The target is a DUF5615 family PIN-like protein from Verrucomicrobiota. The site spans strands, helices and connecting loops, mixing hydrophobic side chains with charged ones.

Target sequence: MRRFLVDNQLPATLAHWIEQKGELALHVLAIDLGQSPDQAIWEHAAKEDMVIISKDEDFAQLTLLRPEPVRVVWLRVGNCRTASLLAMLEPIWPEILSQLDAGARLVEVH

The binder is a 114-residue nanobody that starts as: QVQLVESGGGLVQVGGSLRLSCVVSGSFSSSAWLGWYRQAPGKRREMVADITGLGNAAYAGSVKGRFTISRDNAKKTSYLQMNNVKPEDTGVYYCRLLGSNEYWGQGTQVTVSS

The two are predicted to dock like this:
Amino acid sequence: MRRFLVDNQLPATLAHWIEQKGELALHVLAIDLGQSPDQAIWEHAAKEDMVIISKDEDFAQLTLLRPEPVRVVWLRVGNCRTASLLAMLEPIWPEILSQLDAGARLVEVH
Amino acid sequence: QVQLVESGGGLVQVGGSLRLSCVVSGSFSSSAWLGWYRQAPGKRREMVADITGLGNAAYAGSVKGRFTISRDNAKKTSYLQMNNVKPEDTGVYYCRLLGSNEYWGQGTQVTVSS
Repeated sequence: MRRFLVDNQLPATLAHWIEQKGELALHVLAIDLGQSPDQAIWEHAAKEDMVIISKDEDFAQLTLLRPEPVRVVWLRVGNCRTASLLAMLEPIWPEILSQLDAGARLVEVH
Repeated sequence: QVQLVESGGGLVQVGGSLRLSCVVSGSFSSSAWLGWYRQAPGKRREMVADITGLGNAAYAGSVKGRFTISRDNAKKTSYLQMNNVKPEDTGVYYCRLLGSNEYWGQGTQVTVSS
């Protein structure tokens, strides 16, 4: 069972979708981090052993710069409707989980 | 304002069972996580279990298969069913709510005796 933290640029419904897949998930708005700098979100994820899921390249860079073992799923997608985002994620979600379980610190999704 | 009150702690024999309860007062988001943490003397507080509003649960490796977390959203209550308890389960058990703020209960003592 993995724990996910969904960044503000992604919809809150993504956190719900991840829960429906059997994982634990929170959106940053649900824990009052929606206006927080990336470092605060990173520190929360480190404290709670969460995987950050984000569109933001800054979290990918933090995996290189910070000592905490926070894992990141970087969605390198443009602006799209929530339904399109979830449709794209549905077929590849098992592979994302497999890479995280294999110890990947960064999983990039194109 | 949110308050958490634990109950159900006490003395239990090795291999026995105990059920902890945590009643949450006040308003909180249905997306908030409820959890149980514990602290043994001289050790840091550690996660035991967390549960989401949908009922997805995560456990510490040391308790997996022996402990079960559940929640009753209508009663605003989380439960920790502790089965096959071991001496290393001795400690103060804290209820936690992780939502817009982080809230903790006062703790309830669990003591496992041989």

Residues are numbered sequentially along each chain, not by an antibody scheme. All structures and effects on binding described here are computational predictions, not experimental measurements.

In the starting model, the nanobody's three binding loops all reach the target. CDR1 lays Trp33 on the strands, CDR2 sits around target Glu19 and pairs its Asp50 with target Arg3, and CDR3 reaches target Ala30 and Glu48.

## Tyrosine at 33, serine at 54

What happens with Trp33Tyr + Leu54Ser? The variant ranks far lower than the start. Trp33 packs against target Arg3, Leu24, Ala25, Leu26 and Met50, while Leu54 in CDR2 lies against target His16 and Glu19. Both swaps shed hydrophobic surface, a plausible cost, but the variant cannot be placed reliably, so its contacts are unknown.

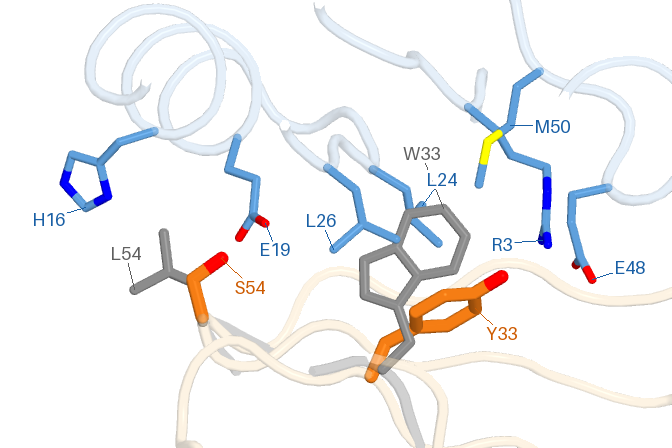
Trp33Tyr + Leu54Ser overlaid on the earlier pose, with old side chains gray, new ones orange, and target residues including Arg3, His16 and Leu24 blue. The close-ups each come from a single predicted structure, whose polar contacts are dashed; a bond that most other predictions lack is treated as absent in the text.

## Arginine at 33, proline at 100

How does Trp33Arg + Ser100Pro fare? The calculation strongly disfavors it and finds no dependable complex. Arginine puts a positive charge where tryptophan lay against target Arg3. In CDR3, Ser100 shares a backbone hydrogen bond with target Ala30, which proline, rigid and lacking an amide hydrogen, could disrupt. Either swap might be responsible.

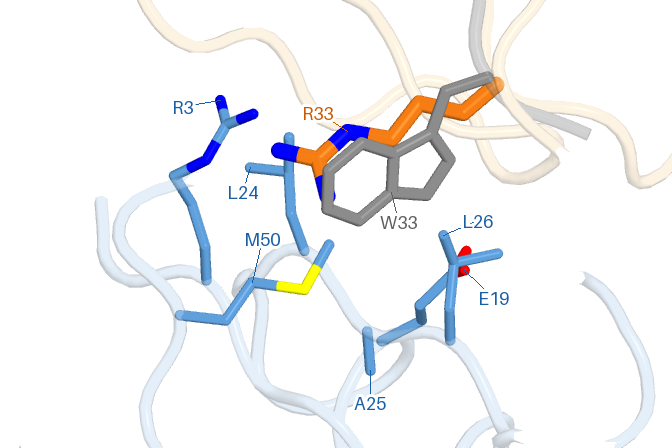
Trp33Arg overlaid on the earlier pose, near target Arg3, Leu24 and Leu26.

## Lysine at 96, serine at 99

What does Arg96Lys + Gly99Ser do in CDR3? It ranks far lower, with its position on the target uncertain. Arg96 forms a salt bridge with target Glu48, and Gly99 only grazes target Ala30 and Ile31. Lysine keeps the charge, so the loss may reflect its shorter reach or the new side chain at 99.

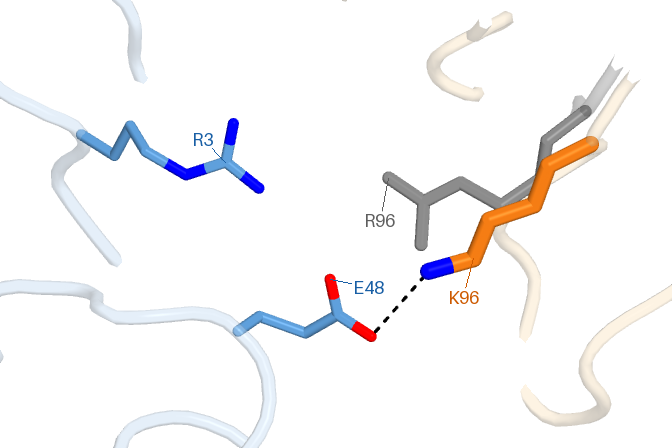
Arg96Lys beside target Arg3 and Glu48.

## Two isoleucines

Where does Leu54Ile + Leu98Ile land? It ranks far below the start. Leu54 rests on target His16 and Glu19, and Leu98 in CDR3 on target Leu26 and Glu48. Isoleucine matches leucine in size but branches nearer the backbone, suggesting that shape matters at one or both positions. There is no reliable structure to confirm this.

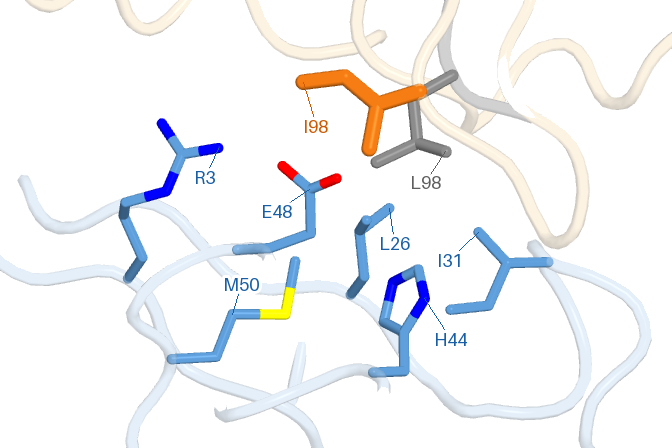
Leu98Ile among target Leu26, Ile31, His44 and Glu48.

## Two serines in CDR2

What comes of Thr52Ser + Ala57Ser? This variant ranks higher and becomes the best design so far. Ser52 keeps threonine's hydrogen bond to target Glu19 and its packing on Leu24, but stops packing against Glu19. Position 57 still just brushes target Met1 and Leu24.

Nearby, binder Asn56 gains a hydrogen bond to target Glu19, binder Arg96 is no longer close to the like charge of target Arg3, and binder Ala58 loses its packing on target Met1 and Leu24. Removing a methyl group may let the interface settle differently, though neither swap can be credited alone.

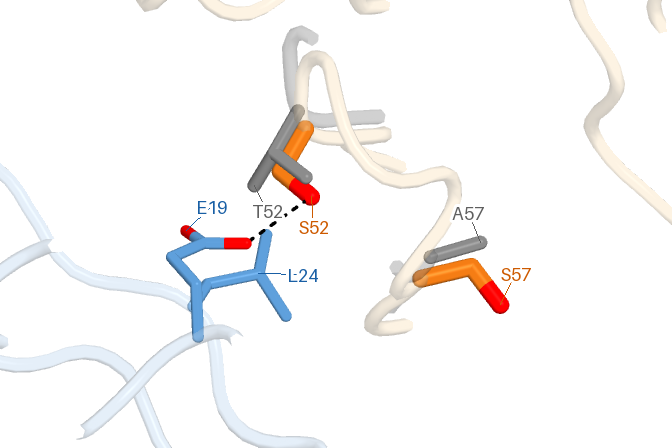
Thr52Ser + Ala57Ser with target Glu19 and Leu24.

## Valine at 57, isoleucine at 96

How does Ser57Val + Arg96Ile compare? It is heavily disfavored against the best design so far, and no trustworthy pose emerges. Ser57 has little contact to lose, whereas isoleucine cannot replace Arg96's salt bridge to target Glu48. That makes position 96 the likelier cause.

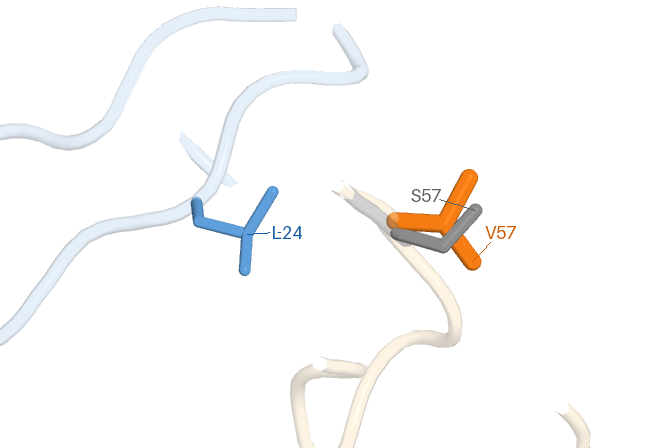
Ser57Val overlaid on the earlier pose, near target Leu24.

## Leucines at 33 and 56

What about Trp33Leu + Asn56Leu? The pair ranks far lower and leaves the complex unresolved. Asn56 in CDR2 hydrogen-bonds to target Glu19 and to the backbone of Glu19 and Glu23, which a leucine side chain cannot do. At 33, leucine offers much less surface than tryptophan. Both losses could contribute.

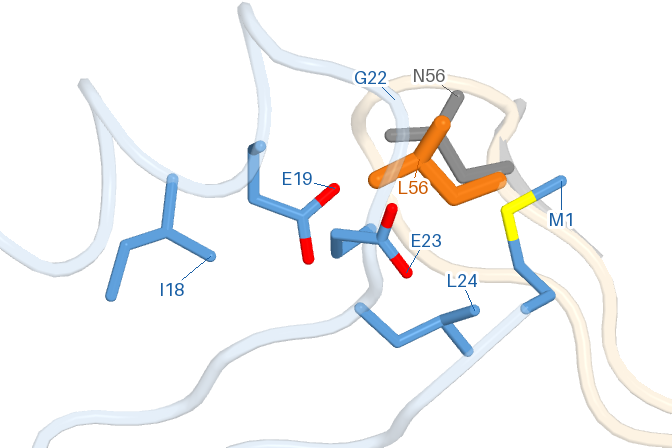
Asn56Leu overlaid on the earlier pose, by target Glu19, Gly22 and Glu23.

## Leucine at 52, phenylalanine at 96

How does the calculation treat Ser52Leu + Arg96Phe? It strongly disfavors the variant, which it cannot place with confidence. Ser52's hydrogen bond to target Glu19 and Arg96's salt bridge to target Glu48 both need polar groups. Hydrophobic replacements probably make poor partners for these carboxylates.

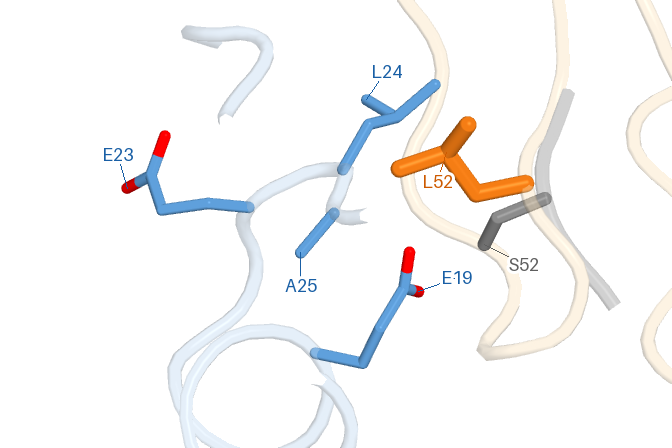
Ser52Leu overlaid on the earlier pose, near target Glu19 and Leu24.

## Methionine at 99

What does Gly99Met do alone? It ranks far lower. Methionine only skims target Ala30 and Ile31, as glycine does, so the contacts do not explain the drop. CDR3 may need glycine's backbone freedom here, which would also fit the earlier variant containing Gly99Ser.

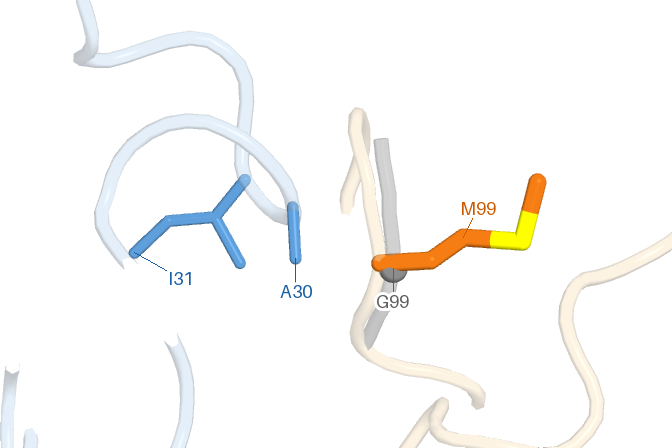
Gly99Met next to target Ala30 and Ile31.

## Tyrosine at 33 alone

And Trp33Tyr by itself? It is strongly disfavored, with no reliable placement on the target. This time the loss belongs to position 33. Tyrosine is aromatic, but its smaller, more polar side chain probably cannot cover target Arg3, Leu24, Ala25, Leu26 and Met50 as tryptophan's fused rings do.

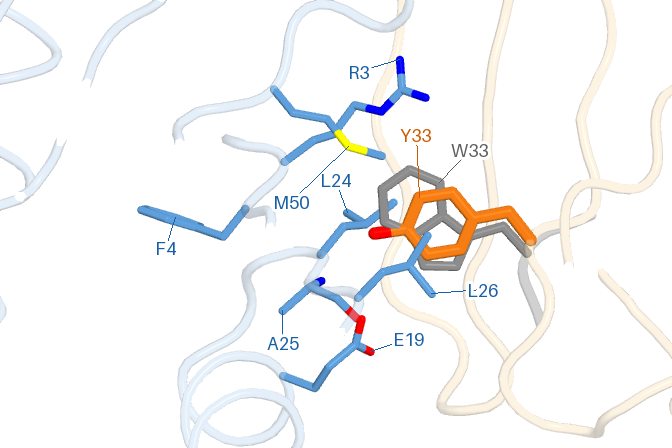
Trp33Tyr with target Arg3, Leu24, Ala25, Leu26 and Met50.

## Threonine at 57

Does Ser57Thr change the ranking? It ranks about the same, so serine stays. Both residues make only glancing contact with target Met1 and Leu24, and the extra methyl group seems to matter little at this edge of the interface.

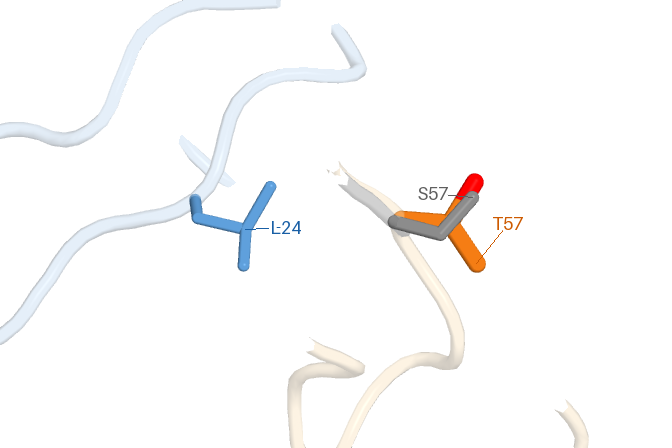
Ser57Thr near target Leu24.

## Methionine at 54, lysine at 98

What follows from Leu54Met + Leu98Lys? The calculation favors it, and both swaps are carried forward. Leu54 by now packs only on target Glu19, while the longer methionine also reaches Gln20. Lys98 keeps leucine's current packing on target Leu26 and Ile31 and adds a hydrogen bond to target His44.

Lysine's carbon chain can serve as hydrophobic surface while its tip finds a polar partner. Since each swap adds a contact, their shares of the gain are unknown.

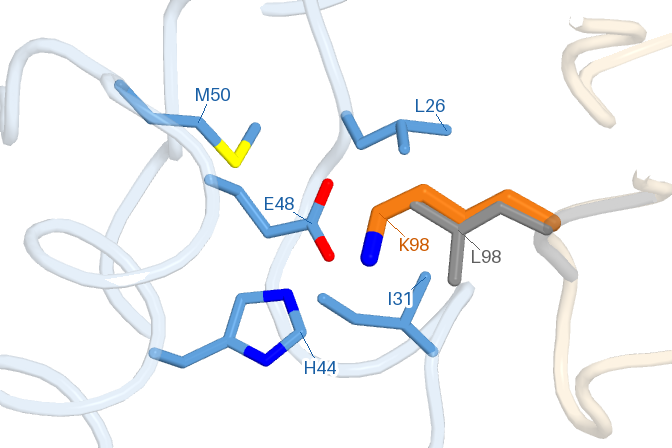
Leu98Lys among target Leu26, Ile31 and His44.

## Methionine at 100

How does Ser100Met fare? It ranks higher and joins the best design so far. The hydrogen bond to target Ala30 survives, since it runs between backbones, and methionine adds packing on target Ala30 and Asp32. The gain likely comes from covering surface that serine is too short to reach.

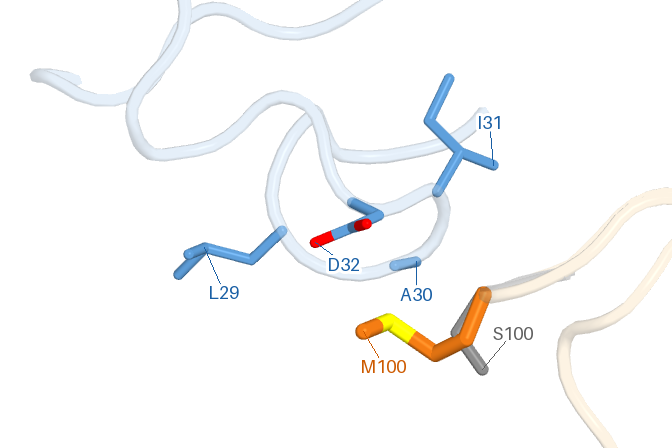
Ser100Met beside target Leu29, Ala30, Ile31 and Asp32.

## Valine at 51, tryptophan at 54

What is the effect of Ile51Val + Met54Trp in CDR2? The variant ranks lower. Position 51 hardly meets target Leu24 either way, and tryptophan packs on target Glu19 and Gln20 just as methionine does. The contacts give no clear reason, though the rigid ring may fit less well or valine may support the loop less firmly.

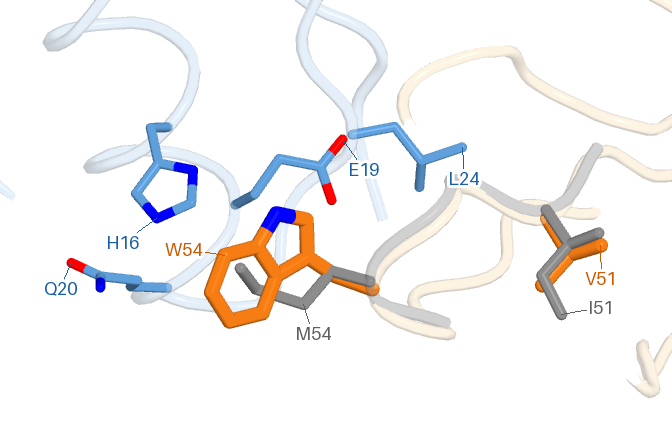
Ile51Val + Met54Trp with target His16, Glu19, Gln20 and Leu24.

## Lysine at 96, valine at 99

Where does Arg96Lys + Gly99Val rank? Far lower, and without a credible pose. Lysine may reproduce Arg96's salt bridge to target Glu48 poorly. However, replacing Gly99 alone has already proved costly despite its faint contact with the target, so valine could account for the result.

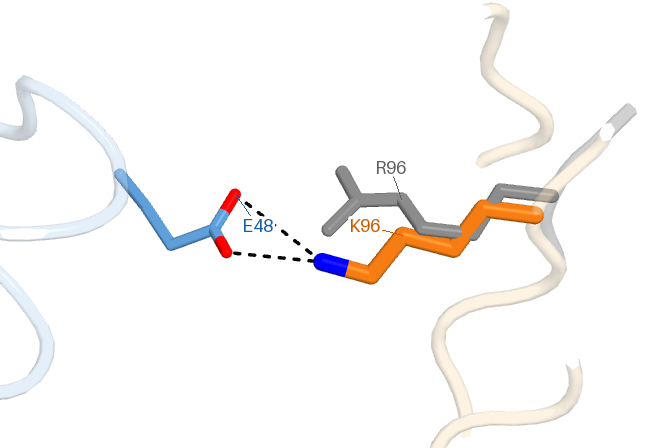
Arg96Lys near target Glu48.

## Leucine at 33, serine at 58

What does the calculation make of Trp33Leu + Ala58Ser? It is sharply disfavored, and its new contacts cannot be trusted. Ala58 in CDR2 now packs on target Arg3, as Trp33 does, so both swaps alter that residue's surroundings. Given the result for Trp33Tyr alone, losing the large ring is the main suspect.

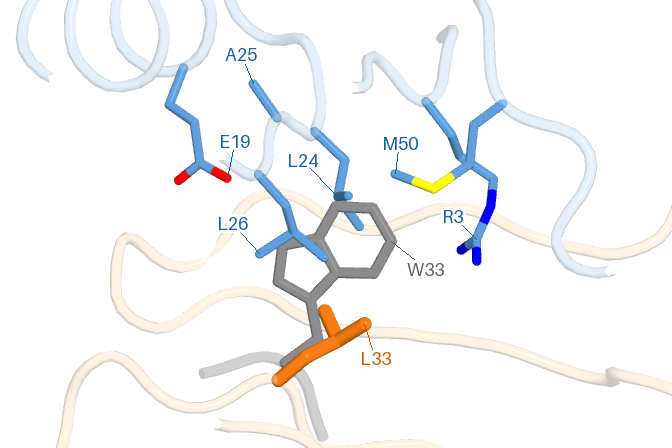
Trp33Leu with target Arg3, Leu24, Leu26 and Met50.

## Glutamate at 33, glutamine at 54

How about Trp33Glu + Met54Gln? It ranks far lower, with no settled arrangement on the target. Glutamate could in principle pair with target Arg3, but it would bring a charge to the hydrophobic patch that Trp33 covers. Glutamine may also disturb the packing that Met54 makes with target Glu19 and Gln20.

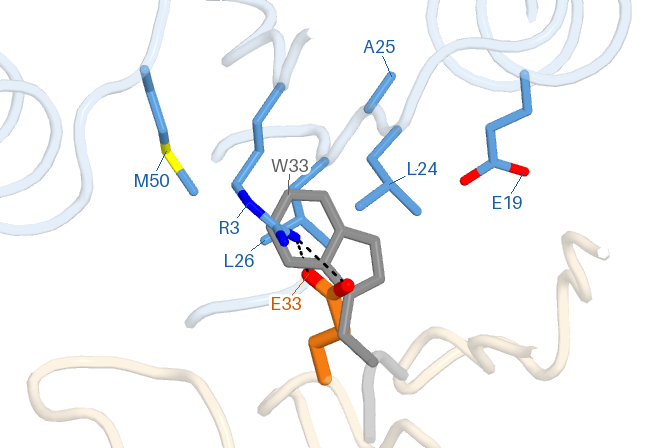
Trp33Glu near target Arg3, Leu24, Leu26 and Met50.

## Phenylalanine at 33, alanine at 57

What happens with Trp33Phe + Ser57Ala? The calculation strongly disfavors it. Phe33 still packs on target Arg3, Leu26 and Met50 but misses Leu24 and Ala25, and Ala57 has no lasting contact where serine had a faint one.

Elsewhere, the binder's framework residue Tyr37 loses a hydrogen bond to target Glu48, and Lys98 loses its contacts with target Leu26 and His44. The smaller ring may shift the whole interface, although the two swaps are not separated here.

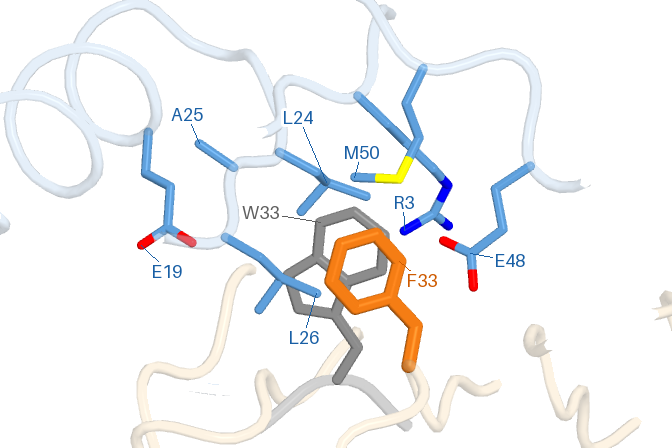
Trp33Phe with target Arg3, Leu24, Ala25, Leu26 and Met50.

## Valine at 56

How does Asn56Val compare? It ranks far below the best design so far. Valine packs on target Glu19, Gly22, Glu23 and Leu24 but makes none of asparagine's hydrogen bonds. Binder Tyr37 also loses its bond to target Glu48, Ser52 comes off target Leu24, and Ala58 trades target Arg3 for Leu24. Packing apparently cannot substitute for the amide's polar contacts.

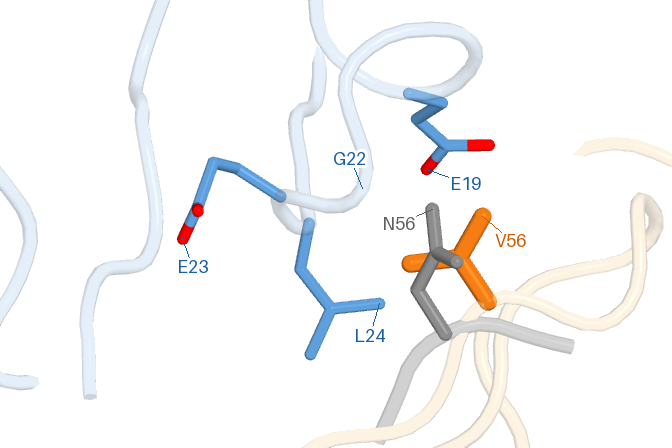
Asn56Val beside target Glu19, Gly22, Glu23 and Leu24.

## What this target asks of a binder

The best design overall carries Thr52Ser + Leu54Met + Ala57Ser + Leu98Lys + Ser100Met. It ranks far higher than the start, and its interface is predicted with confidence.

Its sequence is: QVQLVESGGGLVQVGGSLRLSCVVSGSFSSSAWLGWYRQAPGKRREMVADISGMGNSAYAGSVKGRFTISRDNAKKTSYLQMNNVKPEDTGVYYCRLKGMNEYWGQGTQVTVSS

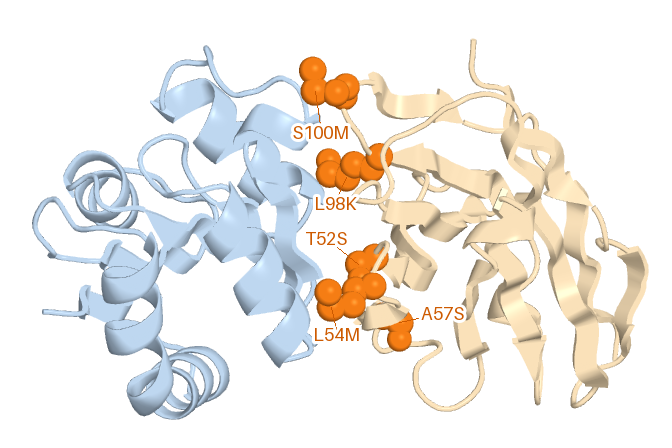
The final complex, with the target pale blue, the binder pale orange and the side chains that differ from the start as orange spheres.

The predictions favor tryptophan at binder position 33, spanning the target's strand patch, and asparagine at 56, hydrogen-bonding to target Glu19 and the nearby backbone. They also favor glycine at 99, perhaps for loop shape. Around these, the preferred design gives target charges polar partners: Asp50 for target Arg3, a small Ser52 for target Glu19, and Arg96 and Tyr37 for target Glu48, though none of these is tested alone.

Long, flexible side chains are favored where they extend existing contacts, most clearly methionine at 100, and jointly methionine at 54 and lysine at 98. Position 57 accepts serine or threonine. The predictions argue against shrinking or charging Trp33, adding a side chain at 99, and trading the polar groups at 52, 56 or 96 for hydrophobic ones.